The target is a putative molybdenum carrier from Nitrosomonadaceae.

Target sequence: MIQRIISGGQTGADRAALDWAIANNIQQGGWCPAGRRAEDGVIPNLYCLHETPQRDYRQRTKWNVRDSDATLIITPAAELTGGSRFTQEWAQKISRPCLHVFRCNEWPEWIRIFFETNSIAILNVAGPRSSGAAGIEYFVHEVLDEMLAKSSKKTFL

Starting binder sequence: NEEEIRRLEAERASLQKQLMAVAKDFFAVQLAGATSSEAQGALKDILKNWKSLMERWRAVNARIKELQ

Folding the sequences together gives this model.
């Protein structure tokens, strides 16, 4: 069902999602800021990202939400701050489906509800940078593995 | 068995509408913020209802498939 994973290419959640897509032979892409900017420097050309006209992180975030069927925000805890909060608020503003996943016992079932009730071919993934959340890369892969395991079981849409 | 299949199809459609309504409530609570104990409790209650409805939907769907 999922045909493409997109993100902003930043360290942490964004990069982990693109790496996961490559490892699982799923198309990867999305918008990054002009200059291919990220916390760790210029984003490698391995990642099939297109540059927005502005160097501003918010423009690429807005465009990734717009150019996907849904947004999955993955954070270690329930509180959203910074860019992750901006992503959720923007998805709400333009009426794009959005799910926030954080470490708790219930998130696997949240994934099931989300993908059972929305038709998603292009998924935007967002979350914190590596510097803001140690271990976020592993959690992103865990969530996407769960999504993949359940995506073939869409039963009533 | 055509009358039974039609009855079961109506029940399945009703359950699907209920499932979509429960999902809408889930996403509304999530968007309002999941940080309070009240919000997390509401999400758990909604999830319990979702699970119950899904079990019923799966059972009805399996019976339709068996009769066809």
């Amino acid at each position: 069902m999922i045909q493409r994973i997109i993100s902003g290419g930043q360290t942490g959640a964004d990069r982990a999602a693109l790496d996961w897509a490559i490892a699982n032979n799923i198309q990867q892409g999305g918008w990054c800021p002009a200059g291919r900017r990220a916390e760790d420097g210029v984003i490698p050309n391995l990642y099939c990202l297109h540059e927005t006209p502005q160097r501003d992180y918010r423009q690429r975030t807005k465009w990734n939400v717009r150019d996907s069927d849904a947004t999955l925000i993955i954070t270690p805890a329930a509180e959203l701050t910074g860019g992750s909060r901006f992503t959720q608020e923007w998805a709400q503003k333009i009426s794009r489906p959005c799910l926030h996943v954080f470490r708790c016992n219930e998130w696997p079932e949240w994934i099931r509800i989300f993908f059972e009730t929305n038709s998603i071919a292009i998924l935007n993934v967002a979350g914190p940078r590596s510097s803001g959340a140690a271990g976020i890369e592993y959690f992103v892969h865990e969530v996407l593995d769960e999504m993949l395991a359940k995506s073939s079981k869409k039963t009533f849409l | 068995n055509e009358e039974e299949i039609r009855r079961l199809e109506a029940e399945r459609a009703s359950l699907q509408k209920q499932l979509m309504a429960v999902a809408k409530d889930f996403f509304a609570v999530q968007l309002a913020g999941a940080t309070s104990s009240e919000a997390q409790g509401a999400l758990k209650d909604i999830l319990k209802n979702w699970k119950s409805l899904m079990e019923r939907w799966r059972a009805v769907n399996a019976r339709i498939k068996e009769l066809q």

Nothing here was measured at the bench: all structures and effects on binding are computed predictions.

## Mutant 1: W57L

What does W57L, a smaller hydrophobic side chain in the binder's second helix, do to the starting design?

Result: Predicted affinity rises, and this mutant becomes the parent sequence. Leucine touches target Thr155 and Phe156, as tryptophan did. Nearby, binder Met54 moves from Phe156 to Thr155, and binder Arg58 also reaches Thr155. Removing the bulky indole may let the helix settle more comfortably against this target loop.

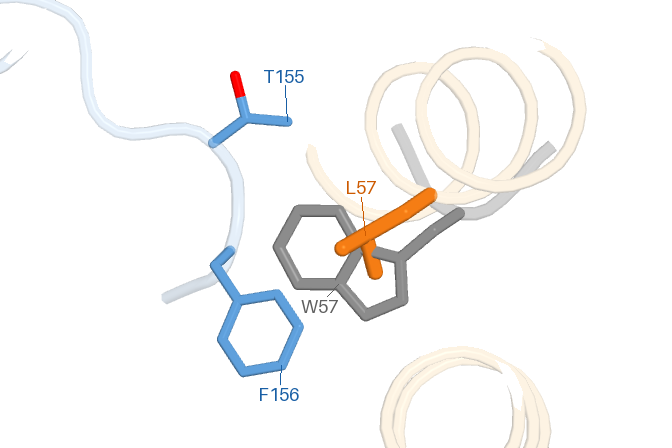
W57L beside target Thr155 and Phe156, with the old side chain gray, the new one orange and target residues blue. Only one of the repeated predictions is pictured each time, with dashes for its possible hydrogen bonds; some don't hold up in repeat predictions, and the text doesn't count them.

## Mutant 2: Q16L and Q30H

How does the binder respond when Q16L and Q30H replace two glutamines in helix 1?

Result: It underperforms badly in silico, and no reliable complex emerges. In the parent sequence, Gln16 and Gln30 hydrogen-bond to the target backbone at Phe156 and His100, respectively. Leucine cannot make such a bond and histidine has a different geometry, but the two effects cannot be separated here.

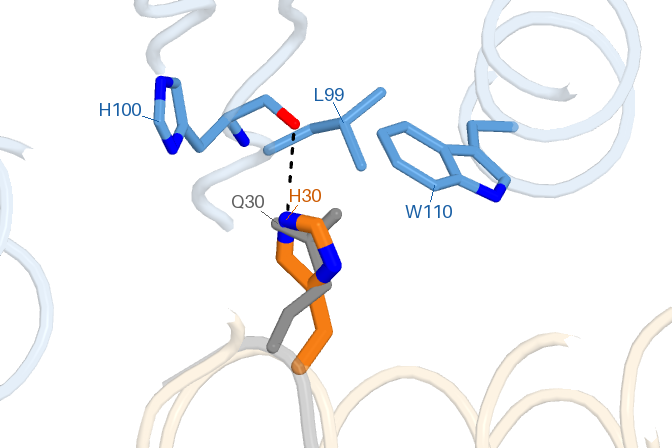
Q30H with target Leu99, His100 and Trp110.

## Mutant 3: W50Y

What follows from W50Y, an exchange of aromatic residues in helix 2?

Result: Predicted affinity falls sharply, and the binder's placement becomes uncertain. Its Trp50 lies against target Ile113, Glu116 and Thr117. Tyrosine probably covers less of this helical surface and may put its hydroxyl in an unsuitable spot.

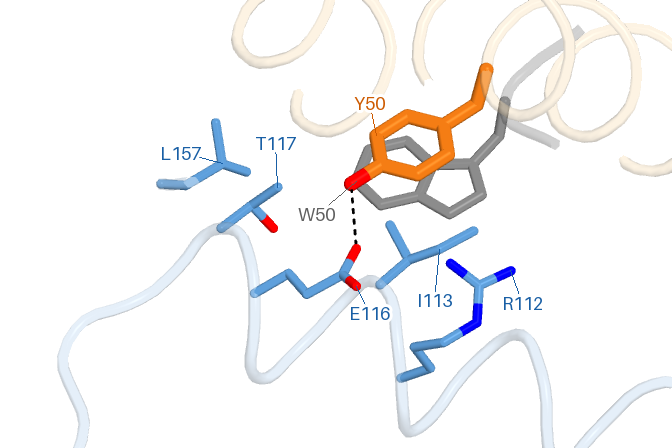
W50Y with target Arg112, Ile113, Glu116 and Thr117.

## Mutant 4: W50F

And W50F, which offers the same ring without a hydroxyl?

Result: This mutant is inferior to the parent sequence by the score, though less severely than W50Y. Phenylalanine keeps target Ile113 and Thr117 but loses Glu116, suggesting that the site rewards the full breadth of an indole.

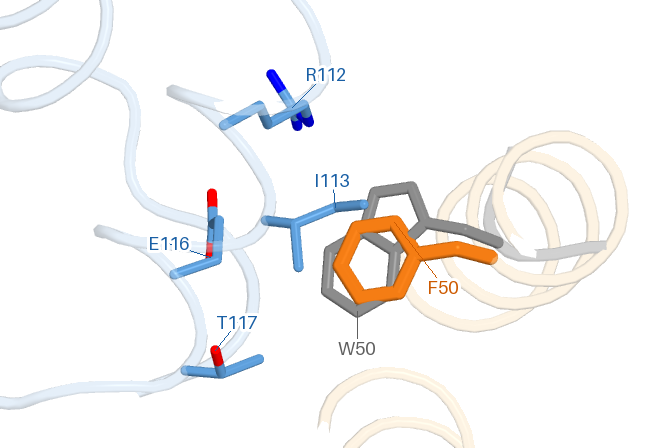
W50F with target Arg112, Ile113, Glu116 and Thr117.

## Mutant 5: A23M

What happens when A23M lengthens a side chain in helix 1?

Result: The substitution is predicted to be very harmful. Binder Ala23 sits against target Thr117, whereas methionine meets target Pro97 in a shifted complex. Binder Gln16 and Leu19 lose their packing against target Phe156, and binder Met20 leaves Thr117. The original arrangement seems to lack room for a long side chain.

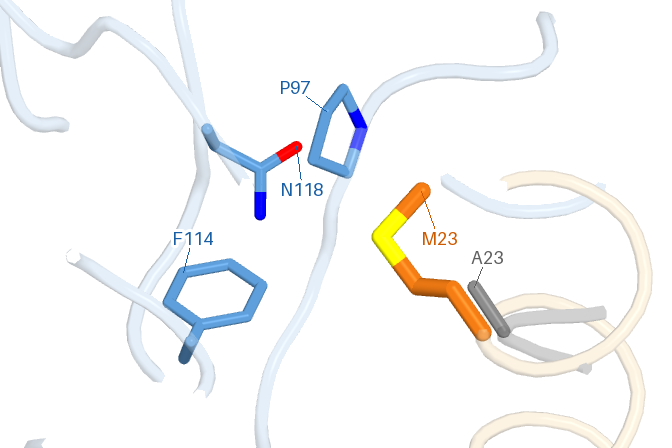
A23M, with the binders superimposed, near target Pro97, Phe114 and Asn118.

## Mutant 6: M20E

What is the effect of placing a negative charge in helix 1 with M20E?

Result: Predicted affinity falls steeply, with no dependable binding arrangement. Binder Met20 rests on target Thr117 and Phe156. A carboxylate there would probably have to shed water without gaining a positive partner.

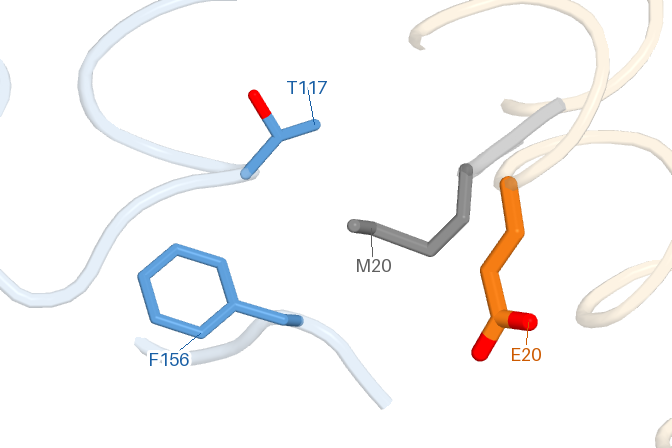
M20E with target Thr117 and Phe156.

## Mutant 7: F26V and L47Y

How does F26V in helix 1 fare together with L47Y in helix 2?

Result: The pair is far inferior by the score, and the binder cannot be placed with confidence. Its Phe26 covers target Leu99, Trp110 and Ile113, while its Leu47 lies along target Glu106 and Glu109. Valine may leave a hydrophobic gap and tyrosine may crowd its site; either could explain the loss.

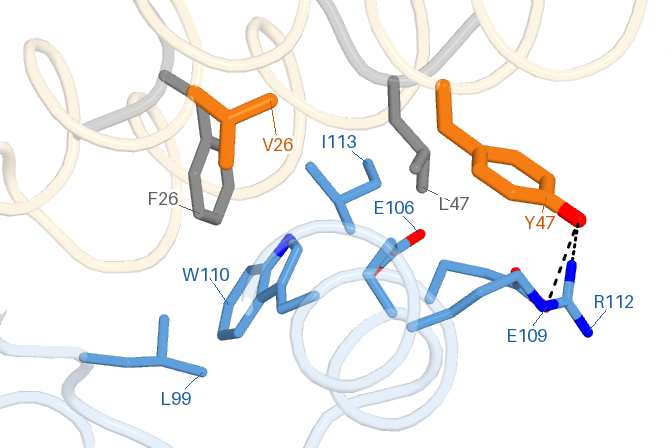
F26V and L47Y with target Leu99, Glu106, Glu109, Trp110 and Ile113.

## Mutant 8: L19F and L57W

What if L19F in helix 1 accompanies L57W, a return to tryptophan in helix 2?

Result: The mutant greatly underperforms in silico and yields no trustworthy complex. Both binder leucines contact target Phe156, so two larger rings may overcrowd it. The starting design accommodates Trp57 and differs from this mutant only at position 19, which implicates L19F, at least alongside tryptophan.

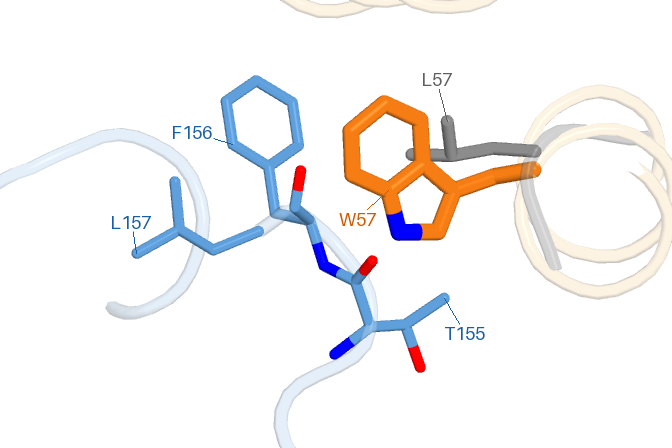
L57W, overlaid on the parent complex, with target Thr155, Phe156 and Leu157.

## Mutant 9: Q30S

What comes of Q30S, which shortens a polar side chain late in helix 1?

Result: Predicted affinity falls a long way, leaving the binding mode unresolved. Binder Gln30 both lies against target His100 and hydrogen-bonds to its backbone. Serine can form hydrogen bonds too, but is probably too short to span this gap.

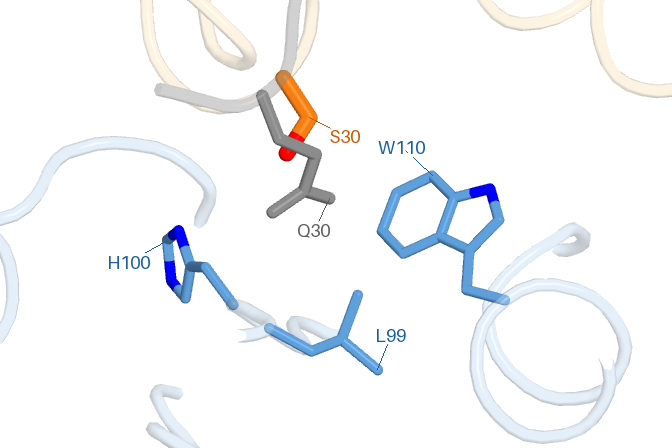
Q30S, overlaid on the parent complex, with target Leu99, His100 and Trp110.

## Mutant 10: M54Y

How does M54Y, which brings a ring and a hydroxyl to helix 2, compare with the parent sequence?

Result: It is predicted to be harmful. Tyrosine keeps methionine's contact with target Thr155 and forms hydrogen bonds to it and to target Glu116. However, binder Gln16 and Met20 lose packing against target Phe156, and binder Phe26 loses target Leu99. The new bonds apparently do not repay that lost packing.

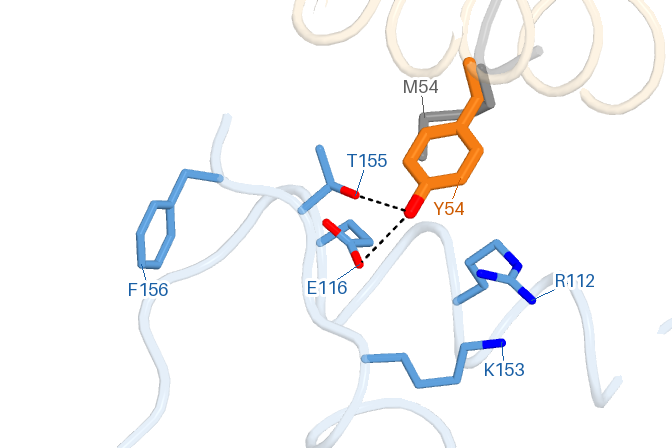
M54Y with target Arg112, Glu116, Thr155 and Phe156.

## Mutant 11: L57F

Where does L57F, a helix 2 side chain between leucine and tryptophan in size, rank?

Result: Predicted affinity is essentially unchanged, and the parent sequence keeps leucine. Phenylalanine holds target Phe156 but gives up Thr155, while binder Trp50 gains contact with Phe156 and binder Met20 loses it. The position seems to accept either medium-sized hydrophobic residue more readily than tryptophan.

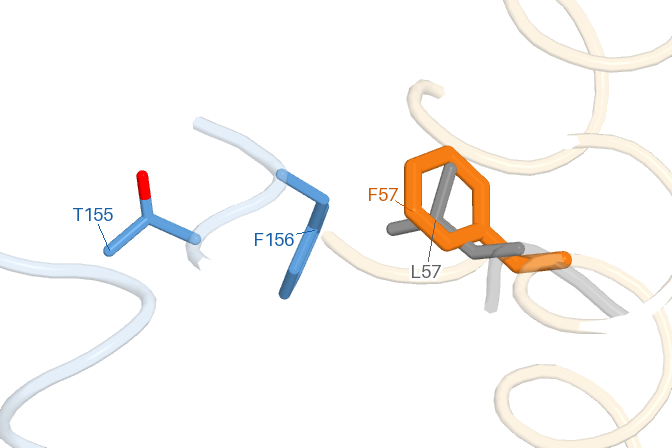
L57F with target Thr155 and Phe156.

## Mutant 12: A23N

What does a small amide, introduced by A23N, do in helix 1?

Result: The mutant is much inferior by the score, with no convincing fit to the target. Asparagine adds bulk and polarity where alanine meets target Thr117. Taken with A23M, this points to limited space as the shared problem.

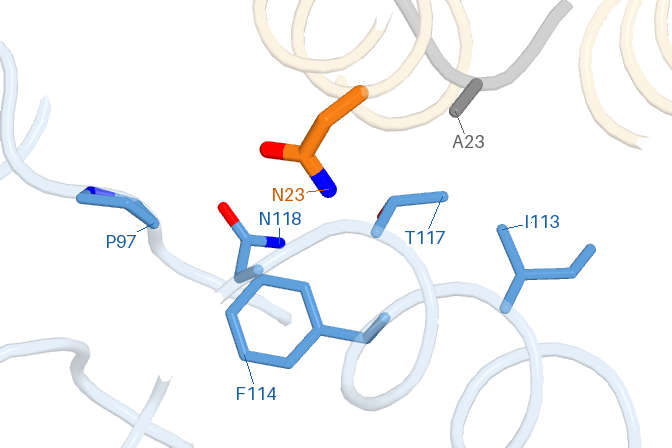
A23N with target Ile113, Phe114, Thr117 and Asn118.

## Mutant 13: T35A

What happens when T35A trims a side chain in the loop between the binder's helices?

Result: Predicted affinity rises greatly, and T35A joins W57L in the parent sequence. Alanine touches target Ala78 and Glu79, just as threonine did. Farther away, binder Leu19 gains target Leu157, while binder Gln16, Leu19 and Met20 lose packing against target Phe156. These contacts do not explain the gain; perhaps the loop sits more easily without a branched, polar side chain.

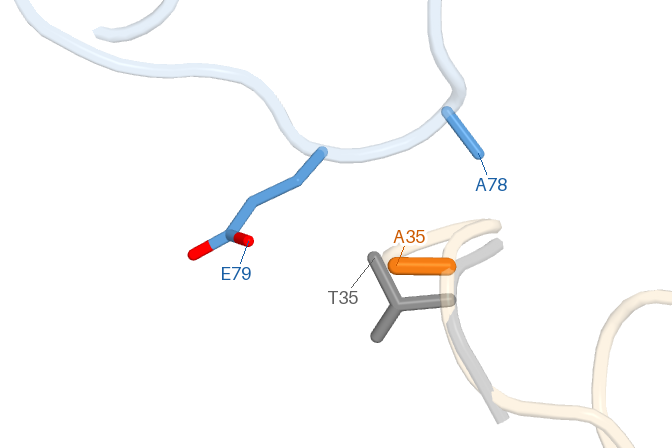
T35A with target Ala78 and Glu79.

## Mutant 14: F26Y

How does F26Y, a single added hydroxyl in helix 1, affect the design?

Result: It is predicted to be highly harmful. The binder adopts a different orientation, in which its Tyr26 hydrogen-bonds to target Gln88 and His100. The ring still meets target Trp110 but leaves Leu99 and Ile113, suggesting that this hydrophobic patch accepts a hydroxyl poorly.

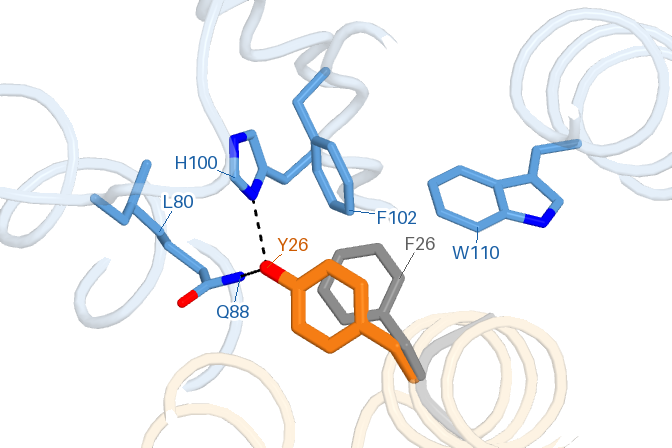
F26Y, with the binders superimposed, near target Gln88, His100, Phe102 and Trp110.

## Mutant 15: A34Y

What does A34Y, a large ring in the binder's loop, bring?

Result: Predicted affinity falls heavily. Tyrosine retains alanine's contact with target Phe102, adds target Ala78 and His100, and hydrogen-bonds to the His100 backbone. Yet neighboring binder Ala35 loses target Ala78 and Glu79, so the ring may make its contacts by displacing the loop.

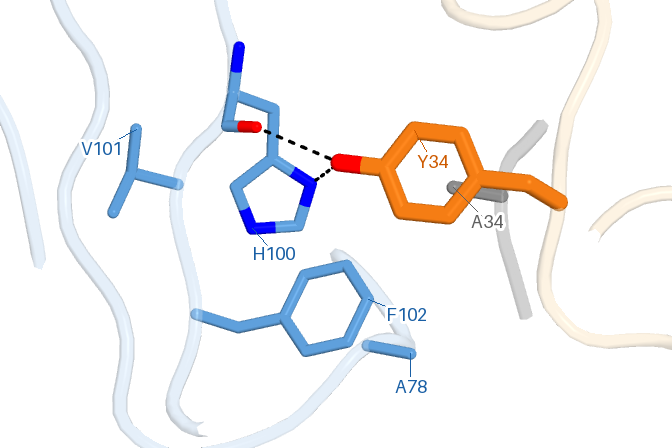
A34Y with target Ala78, His100, Val101 and Phe102.

## Mutant 16: A23E and L47F

What is the combined effect of A23E in helix 1 and L47F in helix 2?

Result: The mutant underperforms in silico by a wide margin. The binder moves to another surface, where its Phe47 meets target Asp19, Ile22 and Leu46, and its Glu23 only grazes target Asn45 and Leu46. Earlier substitutions at position 23 make glutamate a suspect, but phenylalanine may contribute.

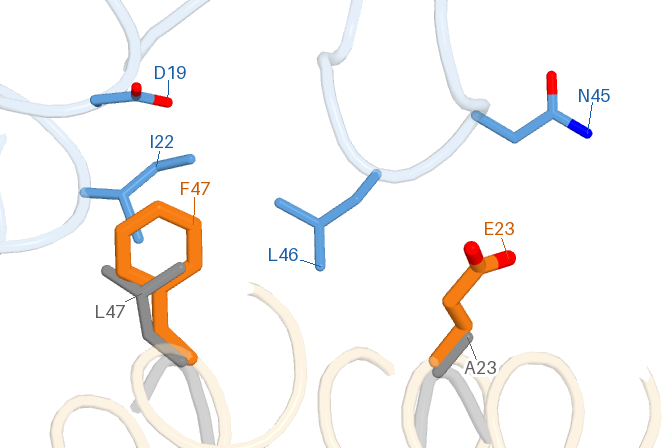
A23E and L47F, with the binders superimposed, near target Asp19, Ile22, Asn45 and Leu46.

## Mutant 17: W50R

How does a positive charge in helix 2, supplied by W50R, perform?

Result: By the score it is far inferior. Arginine forms salt bridges with target Glu109 and Glu116 and keeps Ile113, but approaches the target's positively charged Arg112. Binder positions 20, 23 and 50 all lose target Thr117. Repulsion and lost packing plausibly outweigh the salt bridges.

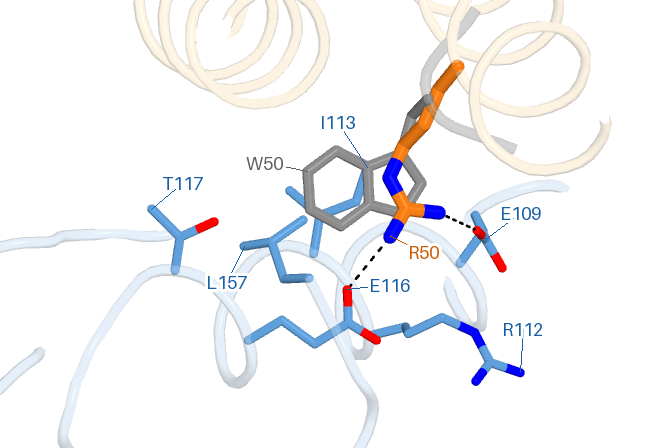
W50R with target Glu109, Arg112, Ile113, Glu116 and Thr117.

## Mutant 18: A35Y

What follows when A35Y places an aromatic residue in the binder's loop?

Result: Predicted affinity falls, so alanine stays. Tyrosine touches the same target residues, Ala78 and Glu79, and binder Leu19 returns from target Leu157 to Phe156. The contacts offer no clear cause, although alanine now ranks above both larger residues tried here.

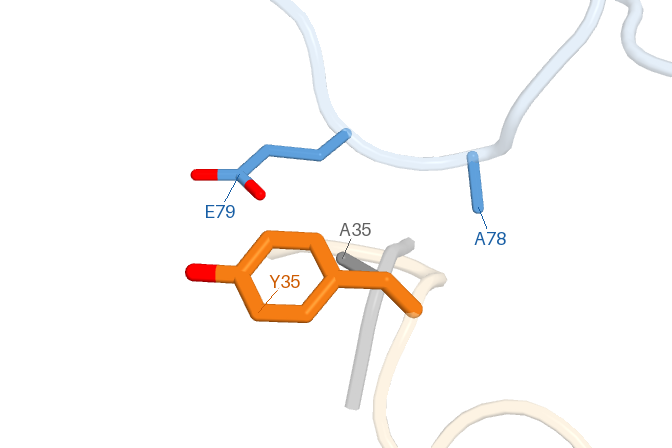
A35Y with target Ala78 and Glu79.

## Mutant 19: L31G and L47T

What happens when two leucines shrink, through L31G in helix 1 and L47T in helix 2?

Result: The mutant outperforms the parent sequence in silico, and both substitutions are kept. Binder Leu31 leaned on target Gln88 and Gln92, whereas glycine hydrogen-bonds to Gln92 through its backbone. Binder Thr47 retains target Glu106 and Glu109 and adds packing and a hydrogen bond with target Trp110. Elsewhere, binder Leu19 and Met20 regain target Phe156 and binder Trp50 hydrogen-bonds to Glu109, though binder Lys44 loses its salt bridge to Glu106. Smaller side chains may permit a closer fit, but neither substitution can be credited alone.

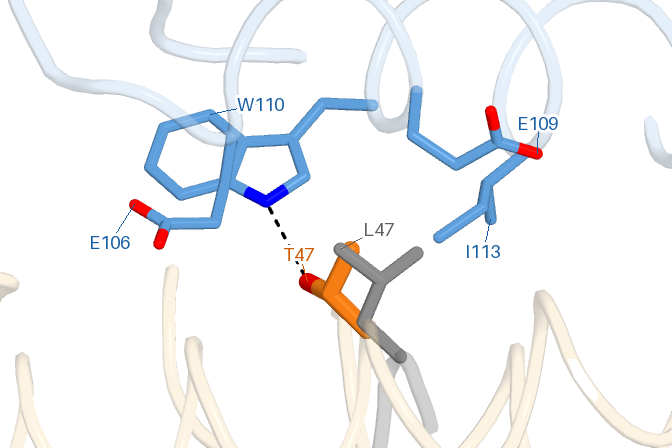
L47T with target Glu106, Glu109, Trp110 and Ile113.

## The resulting design

The best design overall is mutant 19, which carries L31G, T35A, L47T and W57L. Its predicted affinity is far above that of the starting design, and its interface is modelled with confidence.

Final binder sequence: NEEEIRRLEAERASLQKQLMAVAKDFFAVQGAGAASSEAQGALKDITKNWKSLMERLRAVNARIKELQ

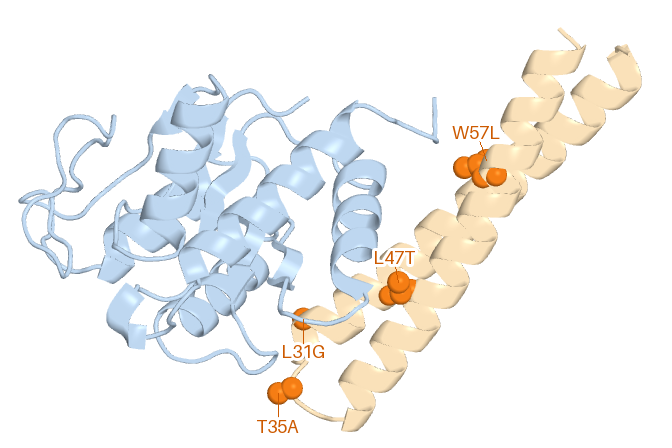
The whole final complex, with the target pale blue, the binder pale orange and side chains that differ from the start as orange spheres.

## What the predictions favor

The predictions favor a hydrophobic center, with binder Phe26 and Phe27 covering target Leu99, Trp110, Ile113 and Phe114, and binder Trp50 spanning the target helix from Glu109 to Thr117. Around target Phe156 they favor moderately sized nonpolar binder residues: Leu19, Met20, and leucine or phenylalanine at position 57. Binder Gln30 supplies a polar group long enough to reach the backbone of target His100.

Elsewhere on the binder, small residues rank best: alanine at positions 23, 34 and 35, and Gly31 with Thr47, tested only as a pair. The changes to avoid are extra bulk at those alanines, a negative charge at 20, a hydroxyl on the ring at 26, and replacement of the indole at 50. New hydrogen bonds and salt bridges are not enough by themselves, since the mutants that gain them through Tyr26, Tyr34, Arg50 or Tyr54 give up existing packing and lose predicted affinity.